The starting design is an antibody Fv that sits over an exposed loop of the toxin CcdB from Providencia. Every structure and binding outcome described here comes from computation, and none has been measured.

Target sequence: MQYHLYLNRGDRIRYPYLLDIQSDIIDMLNTRLVIPLYDSKLVQKPLPERLNPIIYIDTHAFILMTHQMASVPLSVLGKKVIHIKNEREKIKQAIDLLIDGF

Starting design: VH: QVQLQQSGPRLVRPSQTLSLTCAISGDSITNELSDWSWIRQSPSRGLEWLGRTNFPWGPVNDYAVSVKSRITVNPDTSRNQFTLQLNSVTPEDTALYYCARYGPEDDGDGKMLDYWGQGTLVTVSS VL: QSALTQPASVSGSPGQSITISCTGTSSDVNLGRDLSWYQQHPDKAPKVLLYEVSKRLSGVSSRFSGSKSGNTASLTISGLQAEDQADYHCSSLSTRLGVVFGGGTKLTVL

Structure prediction before any mutation:
């Protein structure tokens, strides 16, 4: 479901969560468009804040790796963790920056 | 049934490169749910994860800090296998080396090292 | 040194239950969904027994059970048998270190 975080059943060692950004109206496919989350404590060089905003899960900070957006099979989406409500606008701004440049 | 078969030399001289191969049957190295890892075991350090390769974004270099400057893990998709290269070895690299699959059970979210190779005891000695 | 701490050895008599602990030494080690336990007989590769703290891999005896309390996970072997004599390893993920292992526990069946 859109704006929900899922456990990553694939490459979980570095990317524990996947953010579903696909519209819920488009629910007939066997794939979802996702953005992986990366632990902010592992970042060695600063990333652009608008493209790669920080997303908090409880008290832990993760980086939205917007430029690594990918379509994944439904089998890669694990347990649903949380519905992102309060950070939707900055996620949209990151996607708009990637796709449209502003 | 998934099986991992190891091959490679058992004796390596100091300063040379340790090179091992892990052949996969019963699964594909490109399986997006699996990470393909190298692990070693010694009496002094116990089990030690060295690094991995995986696919969906091509080979990702994810290596243990202790060996990061000397290690390479390479997939070979045409042969359904992956390799370990550990450069500039010393006697401290003497260990029992394993390859293993790090992946989920079909109906769970937890990941574990569910399939292991048979092990290769590599001795680094003059 | 190890991100996961296990006792070096435990022992028990046939028919008894024993428990092996695995304690996280830092906050970056998850003792939850990626916590797994391995049995290793001499000269053999480790074999996974449990994953996700308490889930048994298919074919693993119900005598093996897992639990977690706070920052300590536990493997319990009930109805101890001679073939349970082996080394036991816990493992999980650290966001900083990748896959981590405990130091291992040697189980002796008396």

Binder residues carry H: or L: for the heavy or light chain and are numbered sequentially along each; target residues have no prefix. The site centers on the target loop from Arg9 to Arg14. CDR-H3 hydrogen-bonds to Arg9 through its backbone, while H:Arg52, L:Asp34 and H:Asp62 form salt bridges with Asp11, Arg12 and Arg14, respectively. Both chains close around Ile13.

The first variant changes H:Pro56 to Ser in CDR-H2, where the proline makes no lasting contact with the target. The mutation is predicted to be helpful and enters the parent sequence, the best design so far. The serine lies against Gly10 and Asp11, and H:Trp57 and H:Glu32 gain contacts, although H:Asn54 loses its hydrogen bond to Asp11. Removing the rigid ring probably lets the loop settle closer.

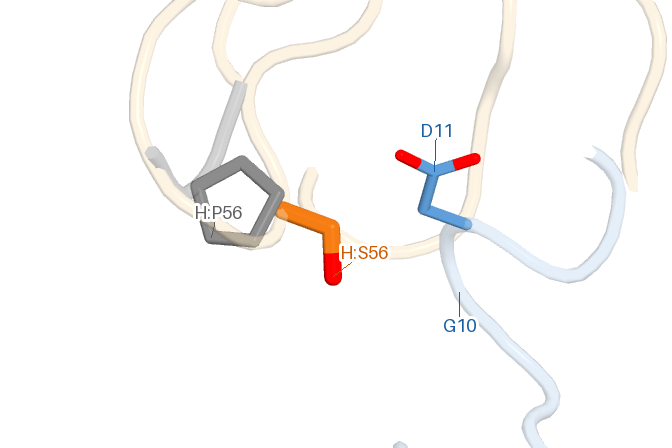
H:Pro56 to Ser beside Gly10 and Asp11, with the old side chain gray, the new one orange and target residues blue. The close-ups each come from a single predicted structure, whose polar contacts are dashed; the text counts only contacts that most of the models share.

Next door, H:Trp57 to Leu replaces a residue that spans Leu18, Val34, Pro36, Ala70 and Val72 and hydrogen-bonds to the Gln68 backbone. This variant is a better predicted binder and is carried forward. Leucine rests on just Tyr15 and Pro36, suggesting that a compact hydrophobe fits here with less strain than the broad indole.

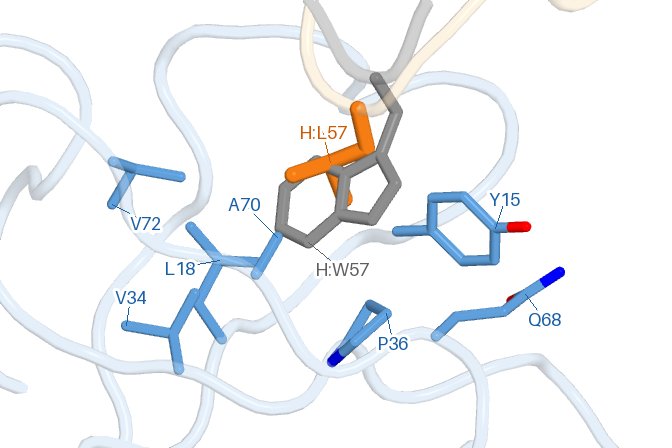
H:Trp57 to Leu among Tyr15, Leu18, Val34, Pro36, Gln68, Ala70 and Val72.

Another variant combines H:Leu33 to Glu, L:Gly98 to Phe and L:Val99 to Tyr. The CDR-H1 leucine leans on Arg9 and Val76, while the CDR-L3 pair only grazes Ile13. The combination is expected to reduce affinity sharply and is dropped. The glutamate pairs with Arg9, and both rings press on Ile13, which loses contact with H:Arg52 and H:Tyr102. Crowding is plausible, but the mutations' effects cannot be separated.

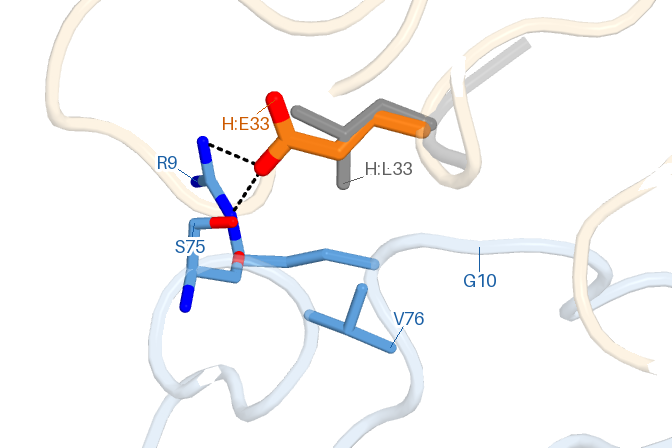
H:Leu33 to Glu near Arg9, Gly10, Ser75 and Val76.

H:Asn54 to Arg with L:Thr95 to Val alters a CDR-H2 contact with Asp11 and a CDR-L3 hydrogen bond to Asp39. The result is a far poorer predicted binder, so the parent sequence stands. No reliable binding geometry emerges, leaving no contacts to explain the decline.

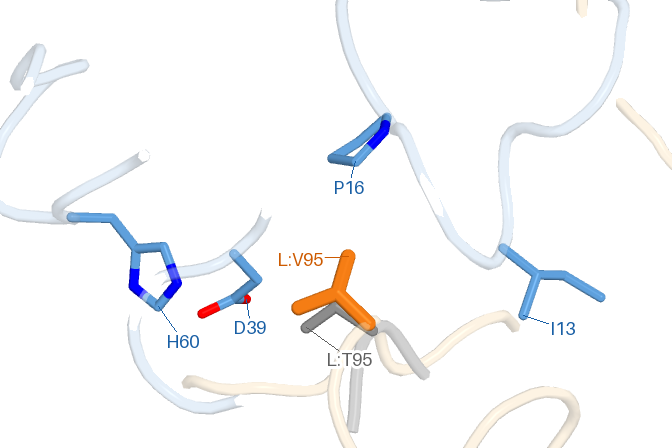
L:Thr95 to Val with target residues Ile13, Pro16, Asp39 and His60.

H:Asn61 to Tyr in CDR-H2 and H:Asp106 to Gly in CDR-H3 change residues whose backbones hydrogen-bond to Arg14 and Arg9, respectively. The pair is predicted to be harmless, but brings no gain and is not kept. Both bonds survive, as main-chain interactions often do when side chains change.

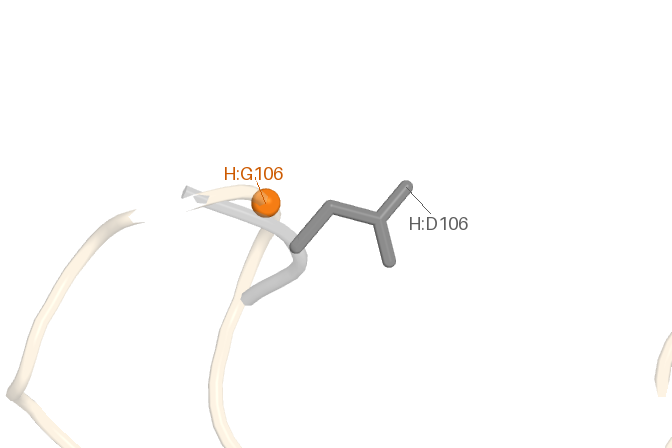
H:Asp106 to Gly, with no target residue near enough to be drawn.

H:Leu33 to Ser changes only the leucine lying against Arg9 and Val76. It is predicted to be harmful, and leucine stays. Serine scarcely reaches this surface, and the H:Asp106 backbone lets go of Arg9. The position seems to need nonpolar bulk, which the earlier glutamate also supplies poorly.

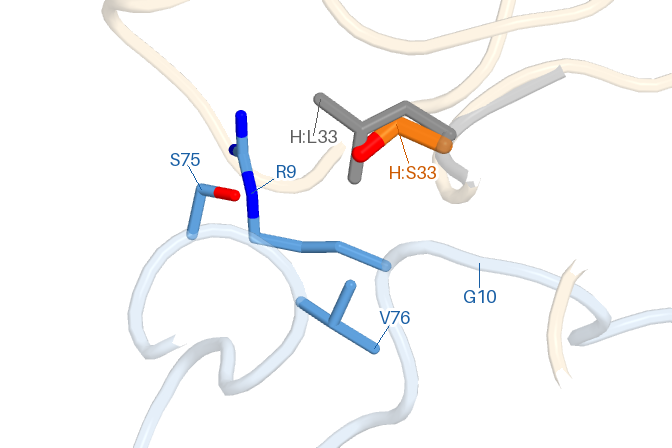
H:Leu33 to Ser near Arg9, Gly10, Ser75 and Val76.

H:Asp106 to Asn comes with L:Arg33 to Val. The aspartate binds Arg9 through its backbone, and the CDR-L1 arginine touches Leu7 close to the positive Lys79. Together they are expected to enhance affinity, and both join the parent sequence. The backbone bond and the Leu7 contact persist, while the like-charge encounter disappears. Relief of repulsion is a likely reason, though neither mutation is tested alone.

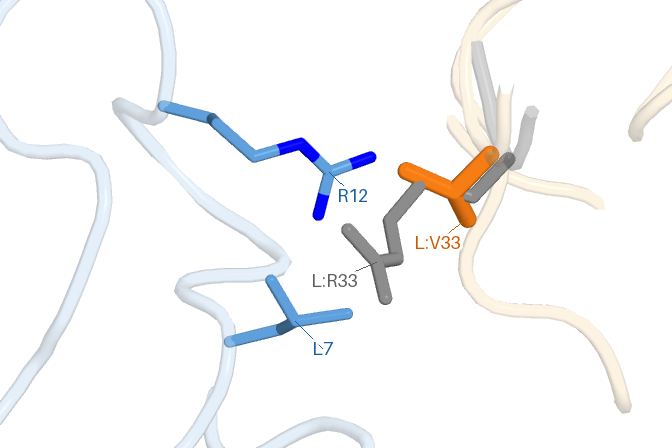
L:Arg33 to Val beside Leu7 and Arg12.

H:Asn54 to Ser and H:Gly108 to Ser affect a contact with Asp11 and a CDR-H3 backbone bond to Arg9. This poorer predicted binder is set aside. H:Ser108 keeps its bond, but H:Ser54 hardly reaches Asp11, and H:Glu105 loses its backbone bond to Arg9. These losses may outweigh the contacts that H:Ser56 gains with Asp11, and either mutation could be responsible.

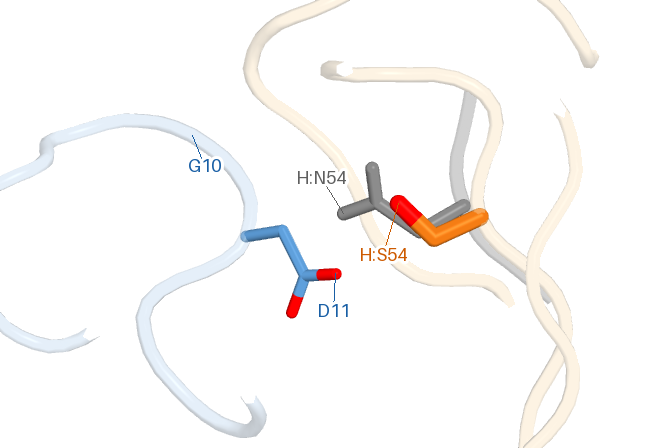
H:Asn54 to Ser beside Gly10 and Asp11.

H:Arg52 to Trp replaces the CDR-H2 residue that pairs with Asp11 and covers Ile13, near the like-charged Arg14. The mutation is predicted to be very harmful and is rejected. Tryptophan still meets Ile13, but the salt bridge is gone and H:Tyr102 leaves Ile13. Pairing with Asp11 apparently matters more than avoiding Arg14.

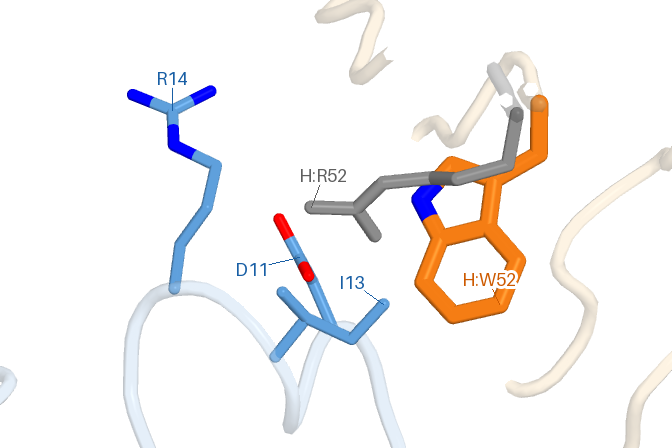
H:Arg52 to Trp with Asp11, Ile13 and Arg14.

H:Gly108 to Val is paired with L:Thr95 to Ala. The glycine backbone binds Arg9, whereas the threonine now only skims Asp39 and Leu42. Predicted affinity is essentially unchanged, and the parent sequence is retained. Alanine remains peripheral. Much of the CDR-H3 backbone bonding to Arg9 lapses, perhaps offset by H:Lys111 reaching the Arg9 backbone and L:Asp34 settling against Arg12.

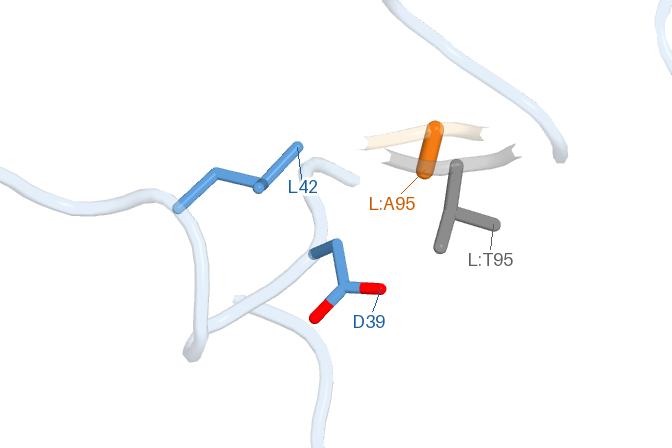
L:Thr95 to Ala near Asp39 and Leu42.

A heavy-chain variant combines H:Val60 to Phe, H:Tyr102 to Leu and H:Asp109 to Gln. The CDR-H2 valine touches Arg14. In CDR-H3, the tyrosine touches Ile13, and the aspartate forms a salt bridge with Arg9 while contacting Arg12, Gly78 and Lys79. The set is predicted to be helpful and is adopted whole. Phenylalanine lies on Arg14, leucine only brushes Ile13, and glutamine keeps the aspartate's contacts except the salt bridge. H:Asn54 and H:Ser56 gain hydrogen bonds to Asp11, so better seating of CDR-H2 may contribute, although no single mutation can be credited.

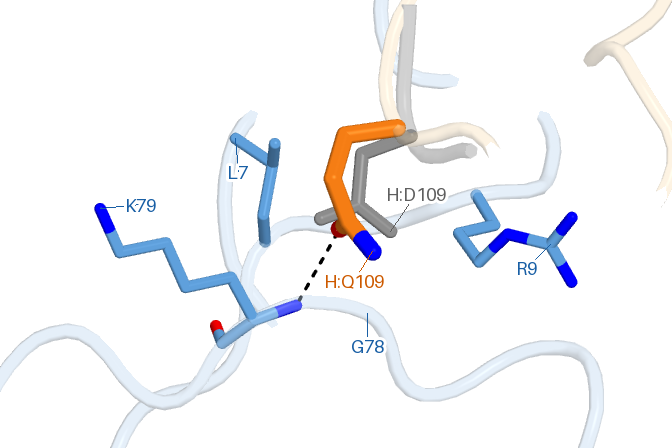
H:Asp109 to Gln among Leu7, Arg9, Gly78 and Lys79.

H:Asp35 to Arg with H:Ser56 to Gln changes a CDR-H1 acid near Asp11 and the serine that fits against Gly10 and bonds to the Asp11 backbone. Affinity is expected to fall steeply, and neither is kept. The complex cannot be modelled with confidence, so crowding by the longer side chains is only a conjecture.

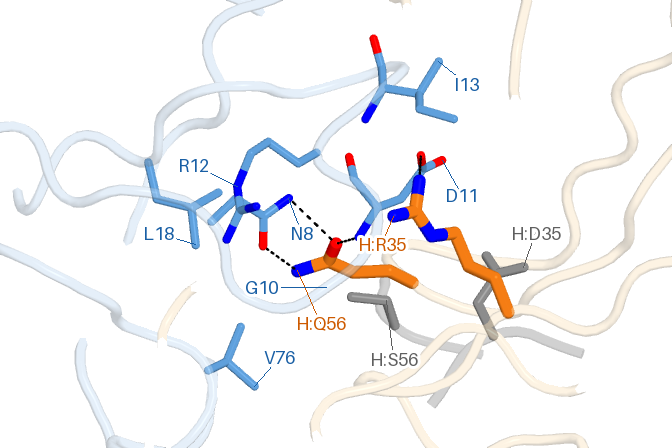
H:Ser56 to Gln and H:Asp35 to Arg around Gly10, Asp11, Arg12, Ile13 and nearby target residues.

L:Gly98 to Trp revisits a CDR-L3 position at the fringe of Ile13. The variant is a much poorer predicted binder, and glycine remains. The indole lies against Ile13 with no contacts lost elsewhere, so contacts alone do not explain the result. As with the earlier phenylalanine, the loop may lack room for a ring or need glycine's flexibility.

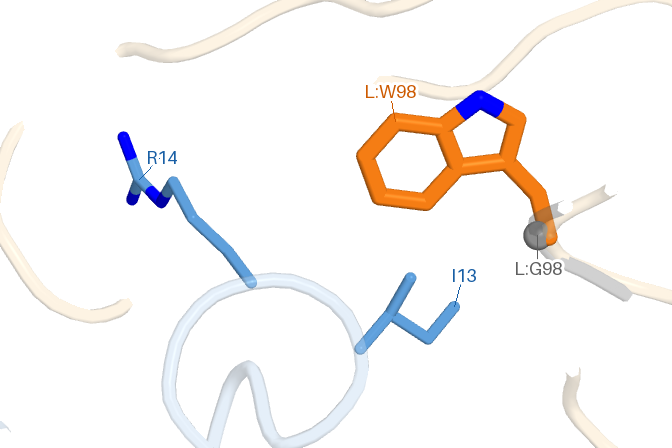
L:Gly98 to Trp beside Ile13 and Arg14.

H:Glu32 to Phe alters a CDR-H1 residue resting on Pro73. It is predicted to be harmless, with no benefit, and is not carried forward. The ring reaches Val76 as well as Pro73, but this edge may be too exposed to reward extra hydrophobic contact.

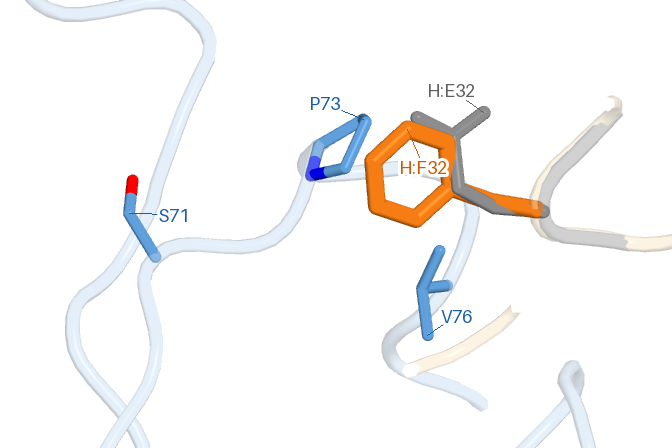
H:Glu32 to Phe near Ser71, Pro73 and Val76.

L:Asp34 to Gln changes the CDR-L1 salt-bridge partner of Arg12. This is expected to reduce affinity, so aspartate stays. Glutamine touches Arg12 without balancing its charge, probably the main cost. L:Thr95 gains contacts with Ile13 and Arg14, but H:Asn54 and H:Ser56 lose their hydrogen bonds to Asp11.

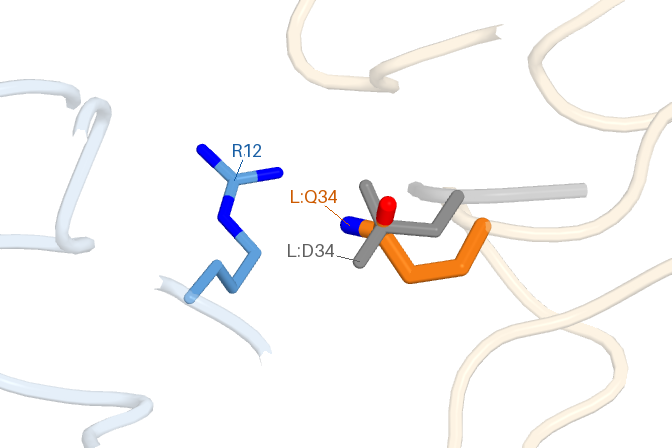
L:Asp34 to Gln beside Arg12.

H:Phe60 to Asp puts an acid in place of the ring lying on Arg14. The mutation is predicted to be harmful and is discarded. Both the new aspartate and H:Asp62 form salt bridges with Arg14, yet the added charge lies near Asp11, which loses its bonds to H:Asn54 and H:Ser56. Repulsion there and the loss of nonpolar contact seem to outweigh the new pairing.

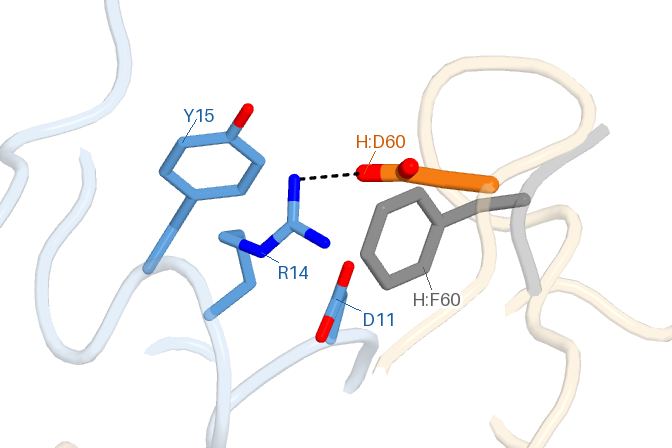
H:Phe60 to Asp with Asp11, Arg14 and Tyr15.

The best design of the series, a far better predicted binder than the start, carries H:Ser56, H:Leu57, H:Phe60, H:Leu102, H:Asn106, H:Gln109 and L:Val33.

Its sequence: VH: QVQLQQSGPRLVRPSQTLSLTCAISGDSITNELSDWSWIRQSPSRGLEWLGRTNFSLGPFNDYAVSVKSRITVNPDTSRNQFTLQLNSVTPEDTALYYCARLGPENDGQGKMLDYWGQGTLVTVSS VL: QSALTQPASVSGSPGQSITISCTGTSSDVNLGVDLSWYQQHPDKAPKVLLYEVSKRLSGVSSRFSGSKSGNTASLTISGLQAEDQADYHCSSLSTRLGVVFGGGTKLTVL

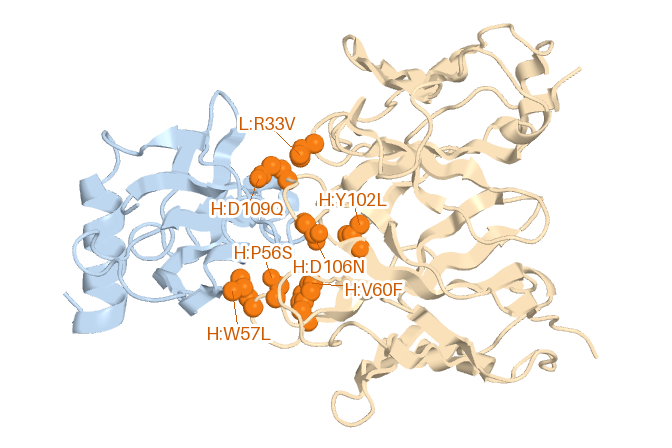
The whole final complex, with the target pale blue, the binder pale orange and side chains that differ from the start as orange spheres.

Against this target, the predictions favor a close fit around the loop from Arg9 to Arg14, with a positive H:Arg52 for Asp11 and a negative L:Asp34 for Arg12. Modest polar side chains, H:Asn54 and H:Ser56, complete the hold on Asp11, while CDR-H3 engages Arg9 largely through its backbone and tolerates several substitutions. Nonpolar residues are favored on the flanks: leucine at H:33 and H:57 and, on less direct evidence, phenylalanine at H:60 and valine at L:33. The predictions disfavor a polar residue at H:33, an added acid near Asp11, and large rings at H:52 or L:98 beside Ile13. Longer side chains at H:35, H:54 and H:56 are also suspect, though tested only in combination. An extra contact or salt bridge appears to be worth little if it disturbs the fit around the central loop.